# Nanobody substitutions against toxin CcdB

Target, toxin CcdB from Pseudomonadota: MQFDVYSNPIVRARTAFPLVASLQSDLADTGDDRVVAFLAPSDALRQFPGRLMPIVTVNAADYVLLVPSLTNLPARDLKQTIGNIARYRESIVAALDHLFMGV

Starting nanobody (both chains numbered sequentially): QVQLQESGGGLVQAGGSLRLSCAKSGRTSSNNAMGWFRQAPGKEREFVAAINLSSGRTNYADSVKGRFTILRDKGMNTAYLQMNSLEPEDTAVYYCAALLYRRGLLTLNIFWGQGTQVTVSS

Backbone model:
């Protein structure tokens, strides 16, 4: 589902970015891939705060969503949802609007 | 479906310039932005530049502002990334992206190219 949160399947990146969030629309068919953004623990990225990096809570822990670091992951690697960040839709949309629509 | 083909990558000395091209094919009238992302070895893919196809507005990552310029052709089938004053830190695989993004519906779909290597030697 859009905004579902998963463990980061990229092992080398997992220490810095323990989670990923699917931002891809459920209506999009991109085959085997899903568009994701990484989540970092909020205290690890305090030195680089910005409007393009919304703070979200997943299971009582705070993370920074790295909207500028969008990437593809294989859909088969996104198996067990840990949570969902749809309640932060407005801040996520604002970051995407800034990146791509110039608003 | 959208198919994207990047070209123009290569090896260049620091301070040099390259122009990347991205040719878009297939039925793509619905996408509303094009952009460039890059991925350095051992790092995650990061945003470089985007252009809104309807407004012509551009946006750039802070690390490339003033050095890189995103351009589109009149027919909007080709995007270019002019990269000037290249630094070794710009070394990465550069991916073209074609985006369908609808504010309010929160539709996000990104079609990616296969990537082109840019290597900046010191």

All structures and outcomes below are computed, so they are plausible predictions that no measurement has confirmed.

## CDR2 and CDR3

Problem: The starting nanobody is the first reference. Its CDR3 residue T107 only grazes CcdB S25. What does the substitution T107N do?

Solution: It is predicted to be harmless but no help, and the reference stays. N107 brushes CcdB S25 and L27, which suggests that neither small polar side chain contributes much.

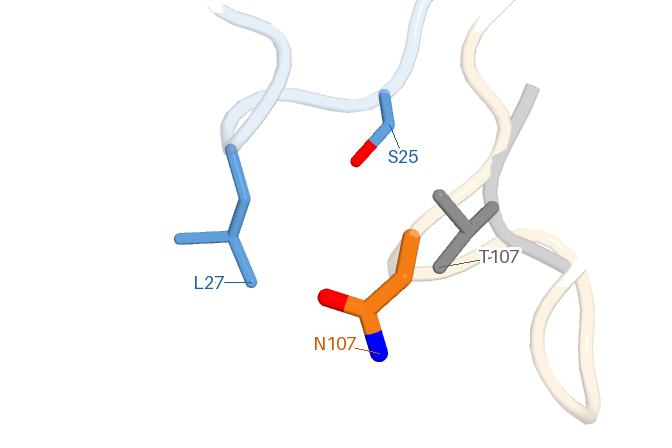
T107N beside CcdB S25 and L27, with the old side chain gray, the new one orange and target residues blue. Throughout, dashed lines are the polar contacts of just the one model drawn; a bond that most other predictions lack is treated as absent in the text.

Problem: Binder N52, in CDR2, lightly contacts CcdB F100 and M101, while binder R103, in CDR3, forms a salt bridge with CcdB D97. How does N52L/R103Q compare?

Solution: Predicted affinity decreases sharply, and no reliable binding arrangement emerges. Neutral glutamine cannot keep the salt bridge, a likely cost, though N52L may share the blame.

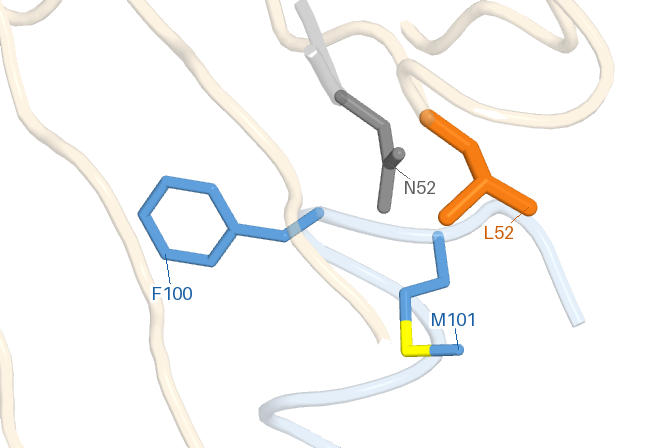
N52L beside CcdB F100 and M101.

Problem: Binder R57, in CDR2, lies against CcdB G102 and hydrogen-bonds to its backbone. What happens when it changes along with the lightly engaged N52, in N52F/R57V?

Solution: The calculation strongly disfavors the pair and leaves the complex uncertain. Valine's side chain cannot make that hydrogen bond, and phenylalanine may crowd its neighbors; either could matter.

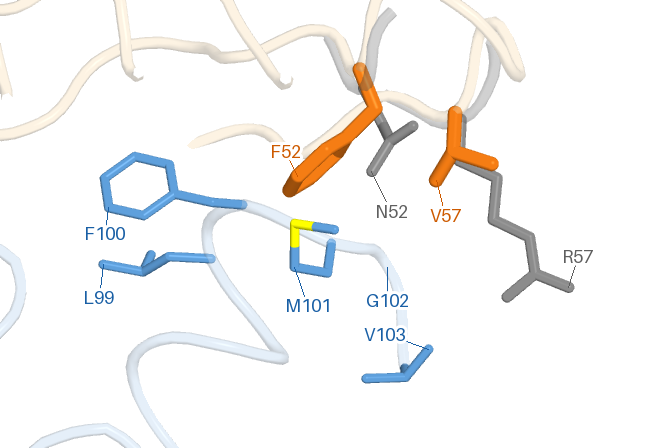
N52F/R57V laid onto the reference pose, near CcdB F100, M101 and G102.

Problem: Binder I110, in CDR3, rests on CcdB V35. What is the effect of I110L?

Solution: It is expected to hurt. The new contacts cannot be trusted, but since leucine matches isoleucine in size and nonpolar character, the branching pattern probably matters.

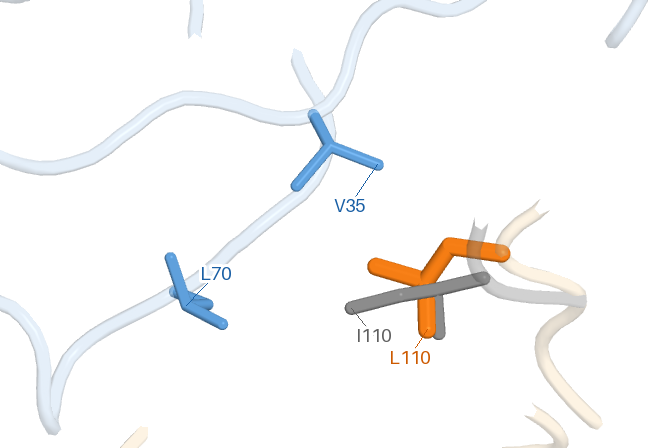
I110L laid onto the reference pose, beside CcdB V35 and L70.

Problem: Binder N59, in CDR2, hydrogen-bonds to the backbone of CcdB H98, and binder L106, in CDR3, just reaches CcdB S25 and R89. How does N59Q/L106V fare?

Solution: This design is inferior by the score, with no well-defined placement. The longer glutamine might misalign the hydrogen bond, but its effect cannot be separated from that of L106V.

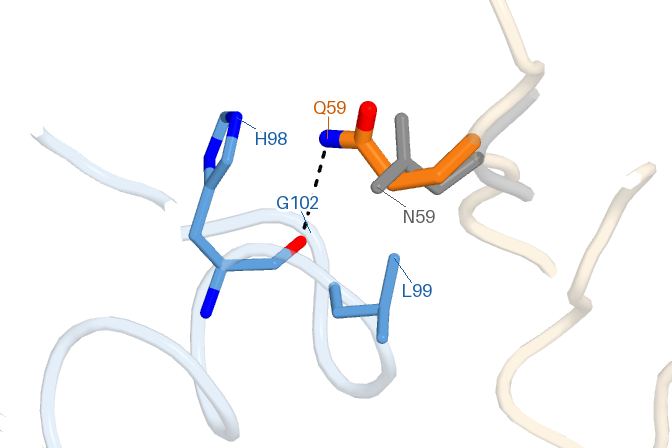
N59Q beside CcdB H98, L99 and G102.

## CDR3 beside CcdB A28, V35 and D97

Problem: Binder N109 sits against CcdB A28. What follows from N109M?

Solution: It is predicted to be very harmful. The model cannot place the binder confidently, so contacts offer no explanation; perhaps the longer side chain fits poorly against this target loop.

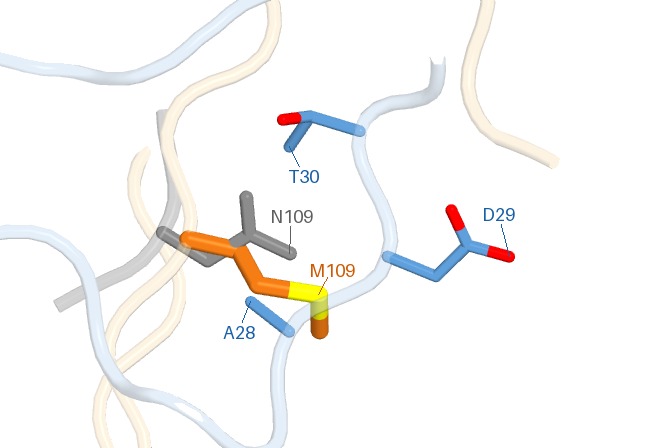
N109M laid onto the reference pose, near CcdB A28, D29 and T30.

Problem: Binder L106 skims CcdB S25 and R89, and binder I110 contacts CcdB V35. What does L106R/I110F change?

Solution: Predicted affinity stays about level, and the reference is kept. F110 reaches CcdB L70 and F100 as well as V35, while R106 brings a positive charge near CcdB R89. Added packing might offset repulsion, or both effects might be small.

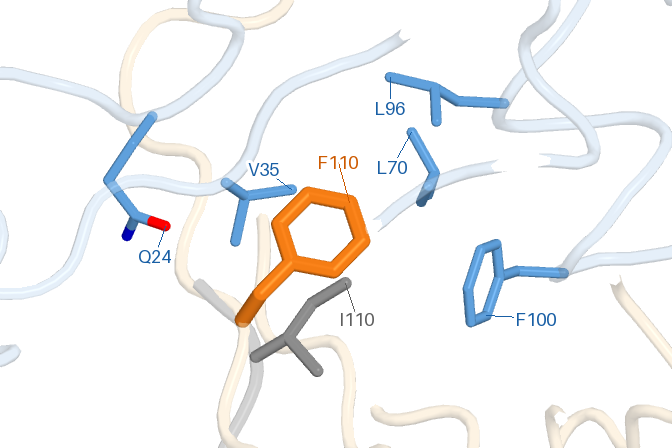
I110F among CcdB Q24, V35, L70, L96 and F100.

Problem: Binder Y101 lies against CcdB L96, D97 and M101 and hydrogen-bonds to that aspartate; binder N109 meets CcdB A28. Where does Y101D/N109Y rank?

Solution: It is far inferior by the score, and its geometry is unresolved. Y101D trades a ring for a negative charge near CcdB D97, a plausible penalty, although the bulk of Y109 could also interfere.

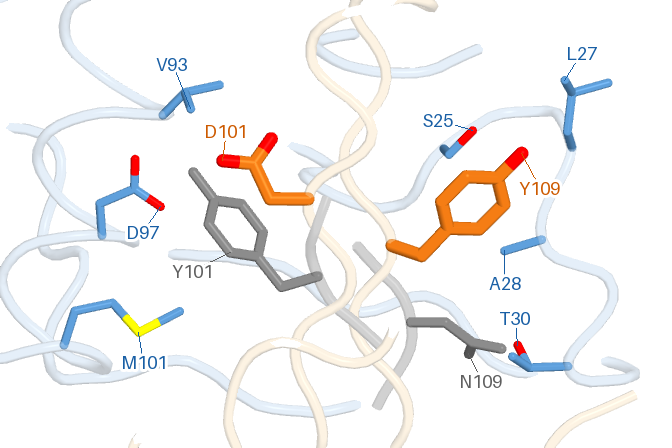
Y101D/N109Y with CcdB residues including A28, T30, D97 and M101.

Problem: How does N109I, again at the contact with CcdB A28, compare with the reference?

Solution: The calculation has no clear preference, so it is not carried forward. I109 keeps that contact. A nonpolar side chain thus seems tolerable, and methionine's trouble more likely lies in length or shape.

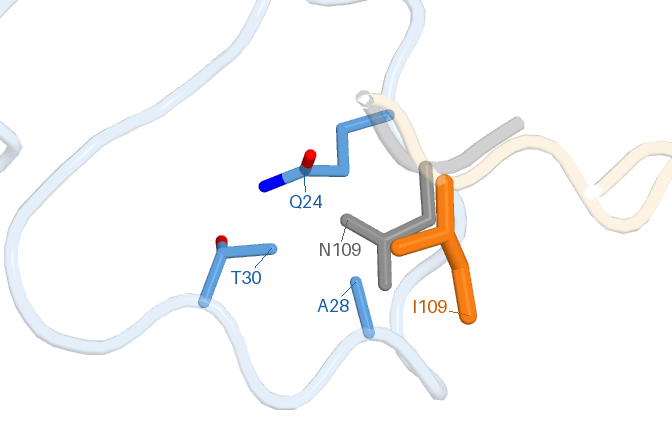
N109I beside CcdB Q24, A28 and T30.

## CDR1 and CDR3

Problem: Binder N31, in CDR1, has no consistent target contact, while binder L99, in CDR3, presses against CcdB F100. What does N31I/L99I do?

Solution: Predicted affinity increases greatly, and this design becomes the reference. I99 still meets CcdB F100, I31 has no steady partner, and binder N59 gains packing against CcdB H98. These changes hardly explain so large an effect. Either substitution might settle the loops into a better shape.

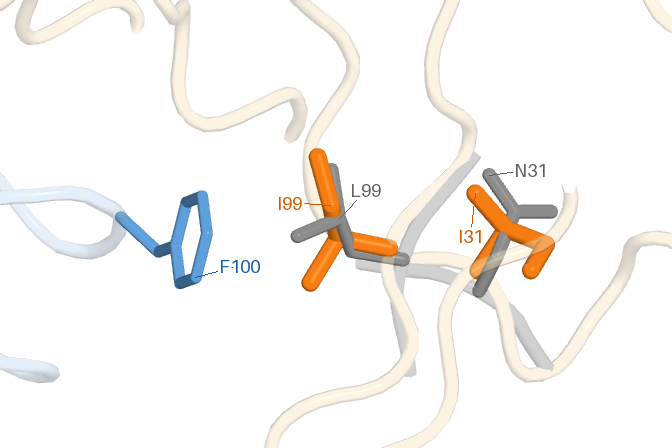
N31I/L99I, shown with CcdB F100.

Problem: In the new reference, binder L106 contacts CcdB F3, R89 and V93, with a backbone hydrogen bond to CcdB Q2. Binder I110 contacts CcdB V35 and L70. How does L106F/I110W fare?

Solution: The pair is expected to hurt badly, and yields no dependable complex. One or both rings may be too large for spaces already occupied by smaller side chains.

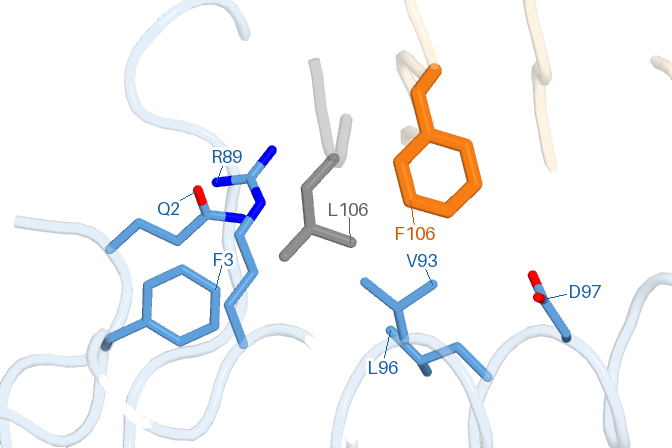
L106F laid onto the reference pose, near CcdB Q2, F3, R89 and V93.

Problem: What does I110F alone do at the contact with CcdB V35 and L70?

Solution: It is strongly disfavored by the calculation. F110 keeps both partners and again adds CcdB F100, while binder E44 loses its packing against CcdB F17. The contacts do not clearly explain the drop. Since I110F is tolerated alongside L106R in the starting nanobody, its effect probably depends on the surrounding loop.

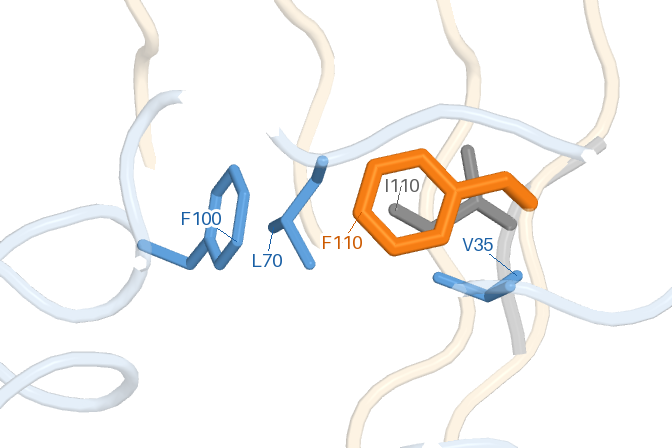
I110F beside CcdB V35, L70 and F100.

## CDR3 along the C-terminal helix of CcdB

Problem: Binder I99 rests on CcdB F100, and binder L105 only brushes CcdB L27 and R89. What comes of I99T/L105Y?

Solution: A large decrease in predicted affinity follows. T99 still meets CcdB F100, and Y105 grazes CcdB Q2, S25 and R89. Binder R57 and N59 lose packing, and binder G104 loses a backbone hydrogen bond to CcdB R89. Polar threonine may suit the aromatic partner less well, or tyrosine may displace the loop.

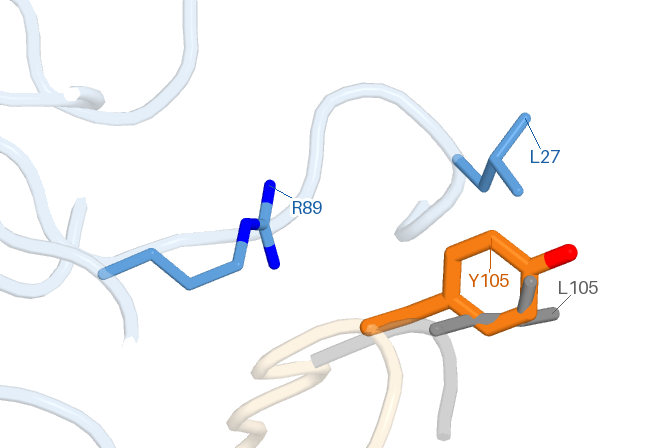
L105Y beside CcdB L27 and R89.

Problem: Binder R103 lies against CcdB D97 and pairs with its charge. What is the effect of R103Y?

Solution: This substitution is predicted to be severely harmful. The binder's placement becomes uncertain, and loss of the salt bridge is the likeliest cause, consistent with the result for N52L/R103Q.

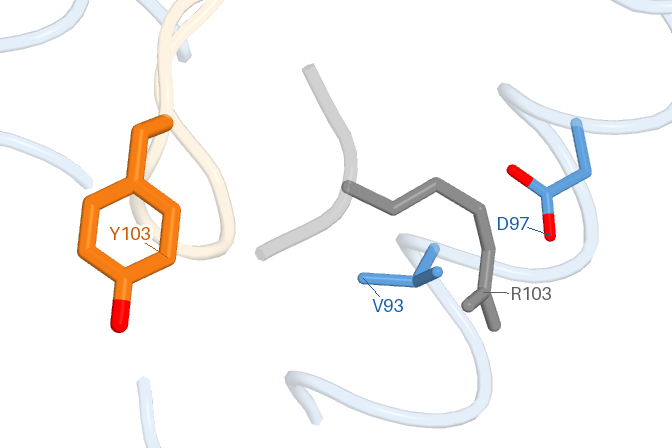
R103Y laid onto the reference pose, beside CcdB V93 and D97.

Problem: Binder L105 makes only glancing contact with CcdB L27 and R89. How does L105D compare?

Solution: It is expected to help, and the design becomes the reference. D105 has no stable target contact, but binder R103 gains packing against CcdB V93. The benefit may be indirect: aspartate could suit an exposed position or steady the loop.

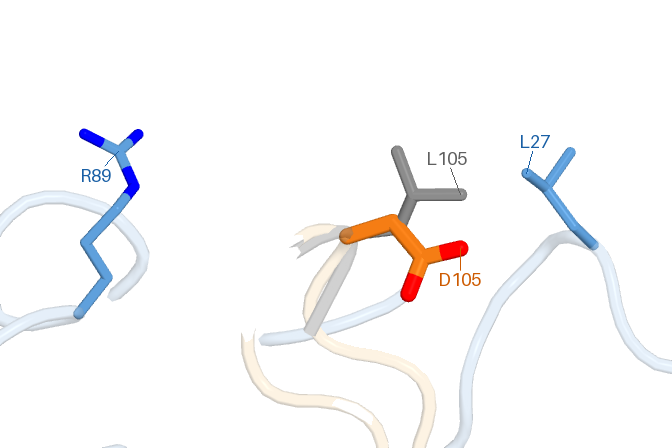
L105D beside CcdB L27 and R89.

Problem: Binder I99 contacts CcdB F100. Binder Y101 now lies against CcdB L96, D97, F100 and M101, hydrogen-bonding to CcdB D97 and the V93 backbone. What does I99Q/Y101K do?

Solution: The calculation heavily disfavors it and finds no convincing arrangement, so the reference stays. Flexible polar and charged side chains probably cover this largely hydrophobic surface poorly, though their separate effects are unknown.

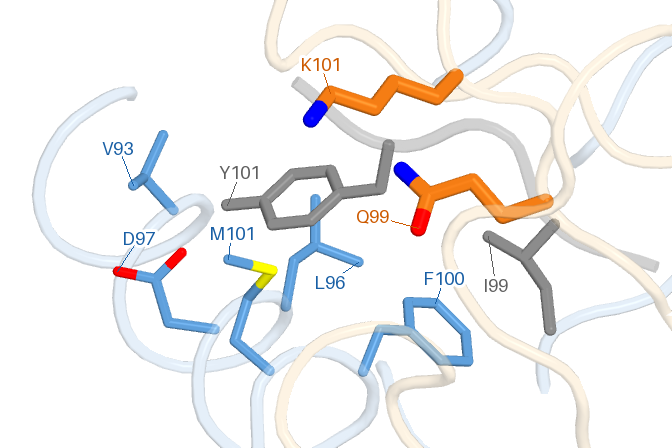
I99Q/Y101K laid onto the reference pose, near CcdB V93, L96, D97, F100 and M101.

## The whole interface

The best design is N31I/L99I/L105D, far superior to the start by the score, with an interface predicted at moderate confidence.

Final sequence: QVQLQESGGGLVQAGGSLRLSCAKSGRTSSINAMGWFRQAPGKEREFVAAINLSSGRTNYADSVKGRFTILRDKGMNTAYLQMNSLEPEDTAVYYCAAILYRRGDLTLNIFWGQGTQVTVSS

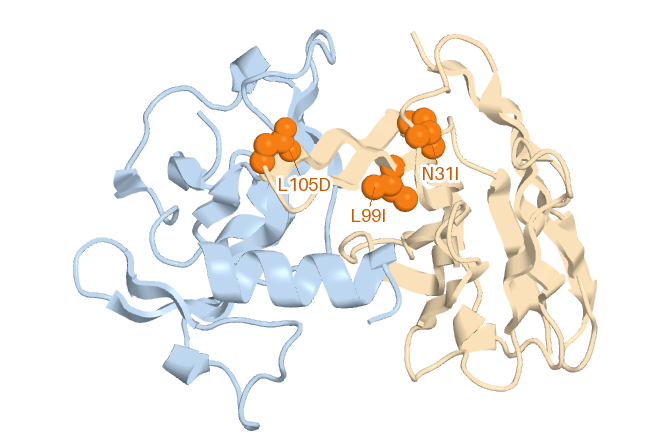
The final complex, with CcdB pale blue, the binder pale orange and side chains that differ from the start as orange spheres.

The predictions favor a binder that covers CcdB's C-terminal helix with hydrophobic side chains while satisfying its D97. On the binder, that means aromatic, hydrogen-bonding Y101, positive R103, and aliphatic I99, L106 and L108, with I110 against CcdB V35 and L70. I99 is supported only together with I31, and aspartate is preferred to leucine at 105.

In CDR2, polar N52 and N59 bond to the target backbone, and R57 contacts CcdB G102. The framework, never varied here, adds aromatic packing through F37, F47 and W112, hydrogen bonds through R45, and a salt bridge from E44 to CcdB R12.

The predictions argue against removing the charge at binder 103, putting methionine at 109, or replacing I110. Paired substitutions also caution against polar residues at 99, charges at 101 and changes to the CDR2 contacts. Reaching more target residues does not by itself raise predicted affinity.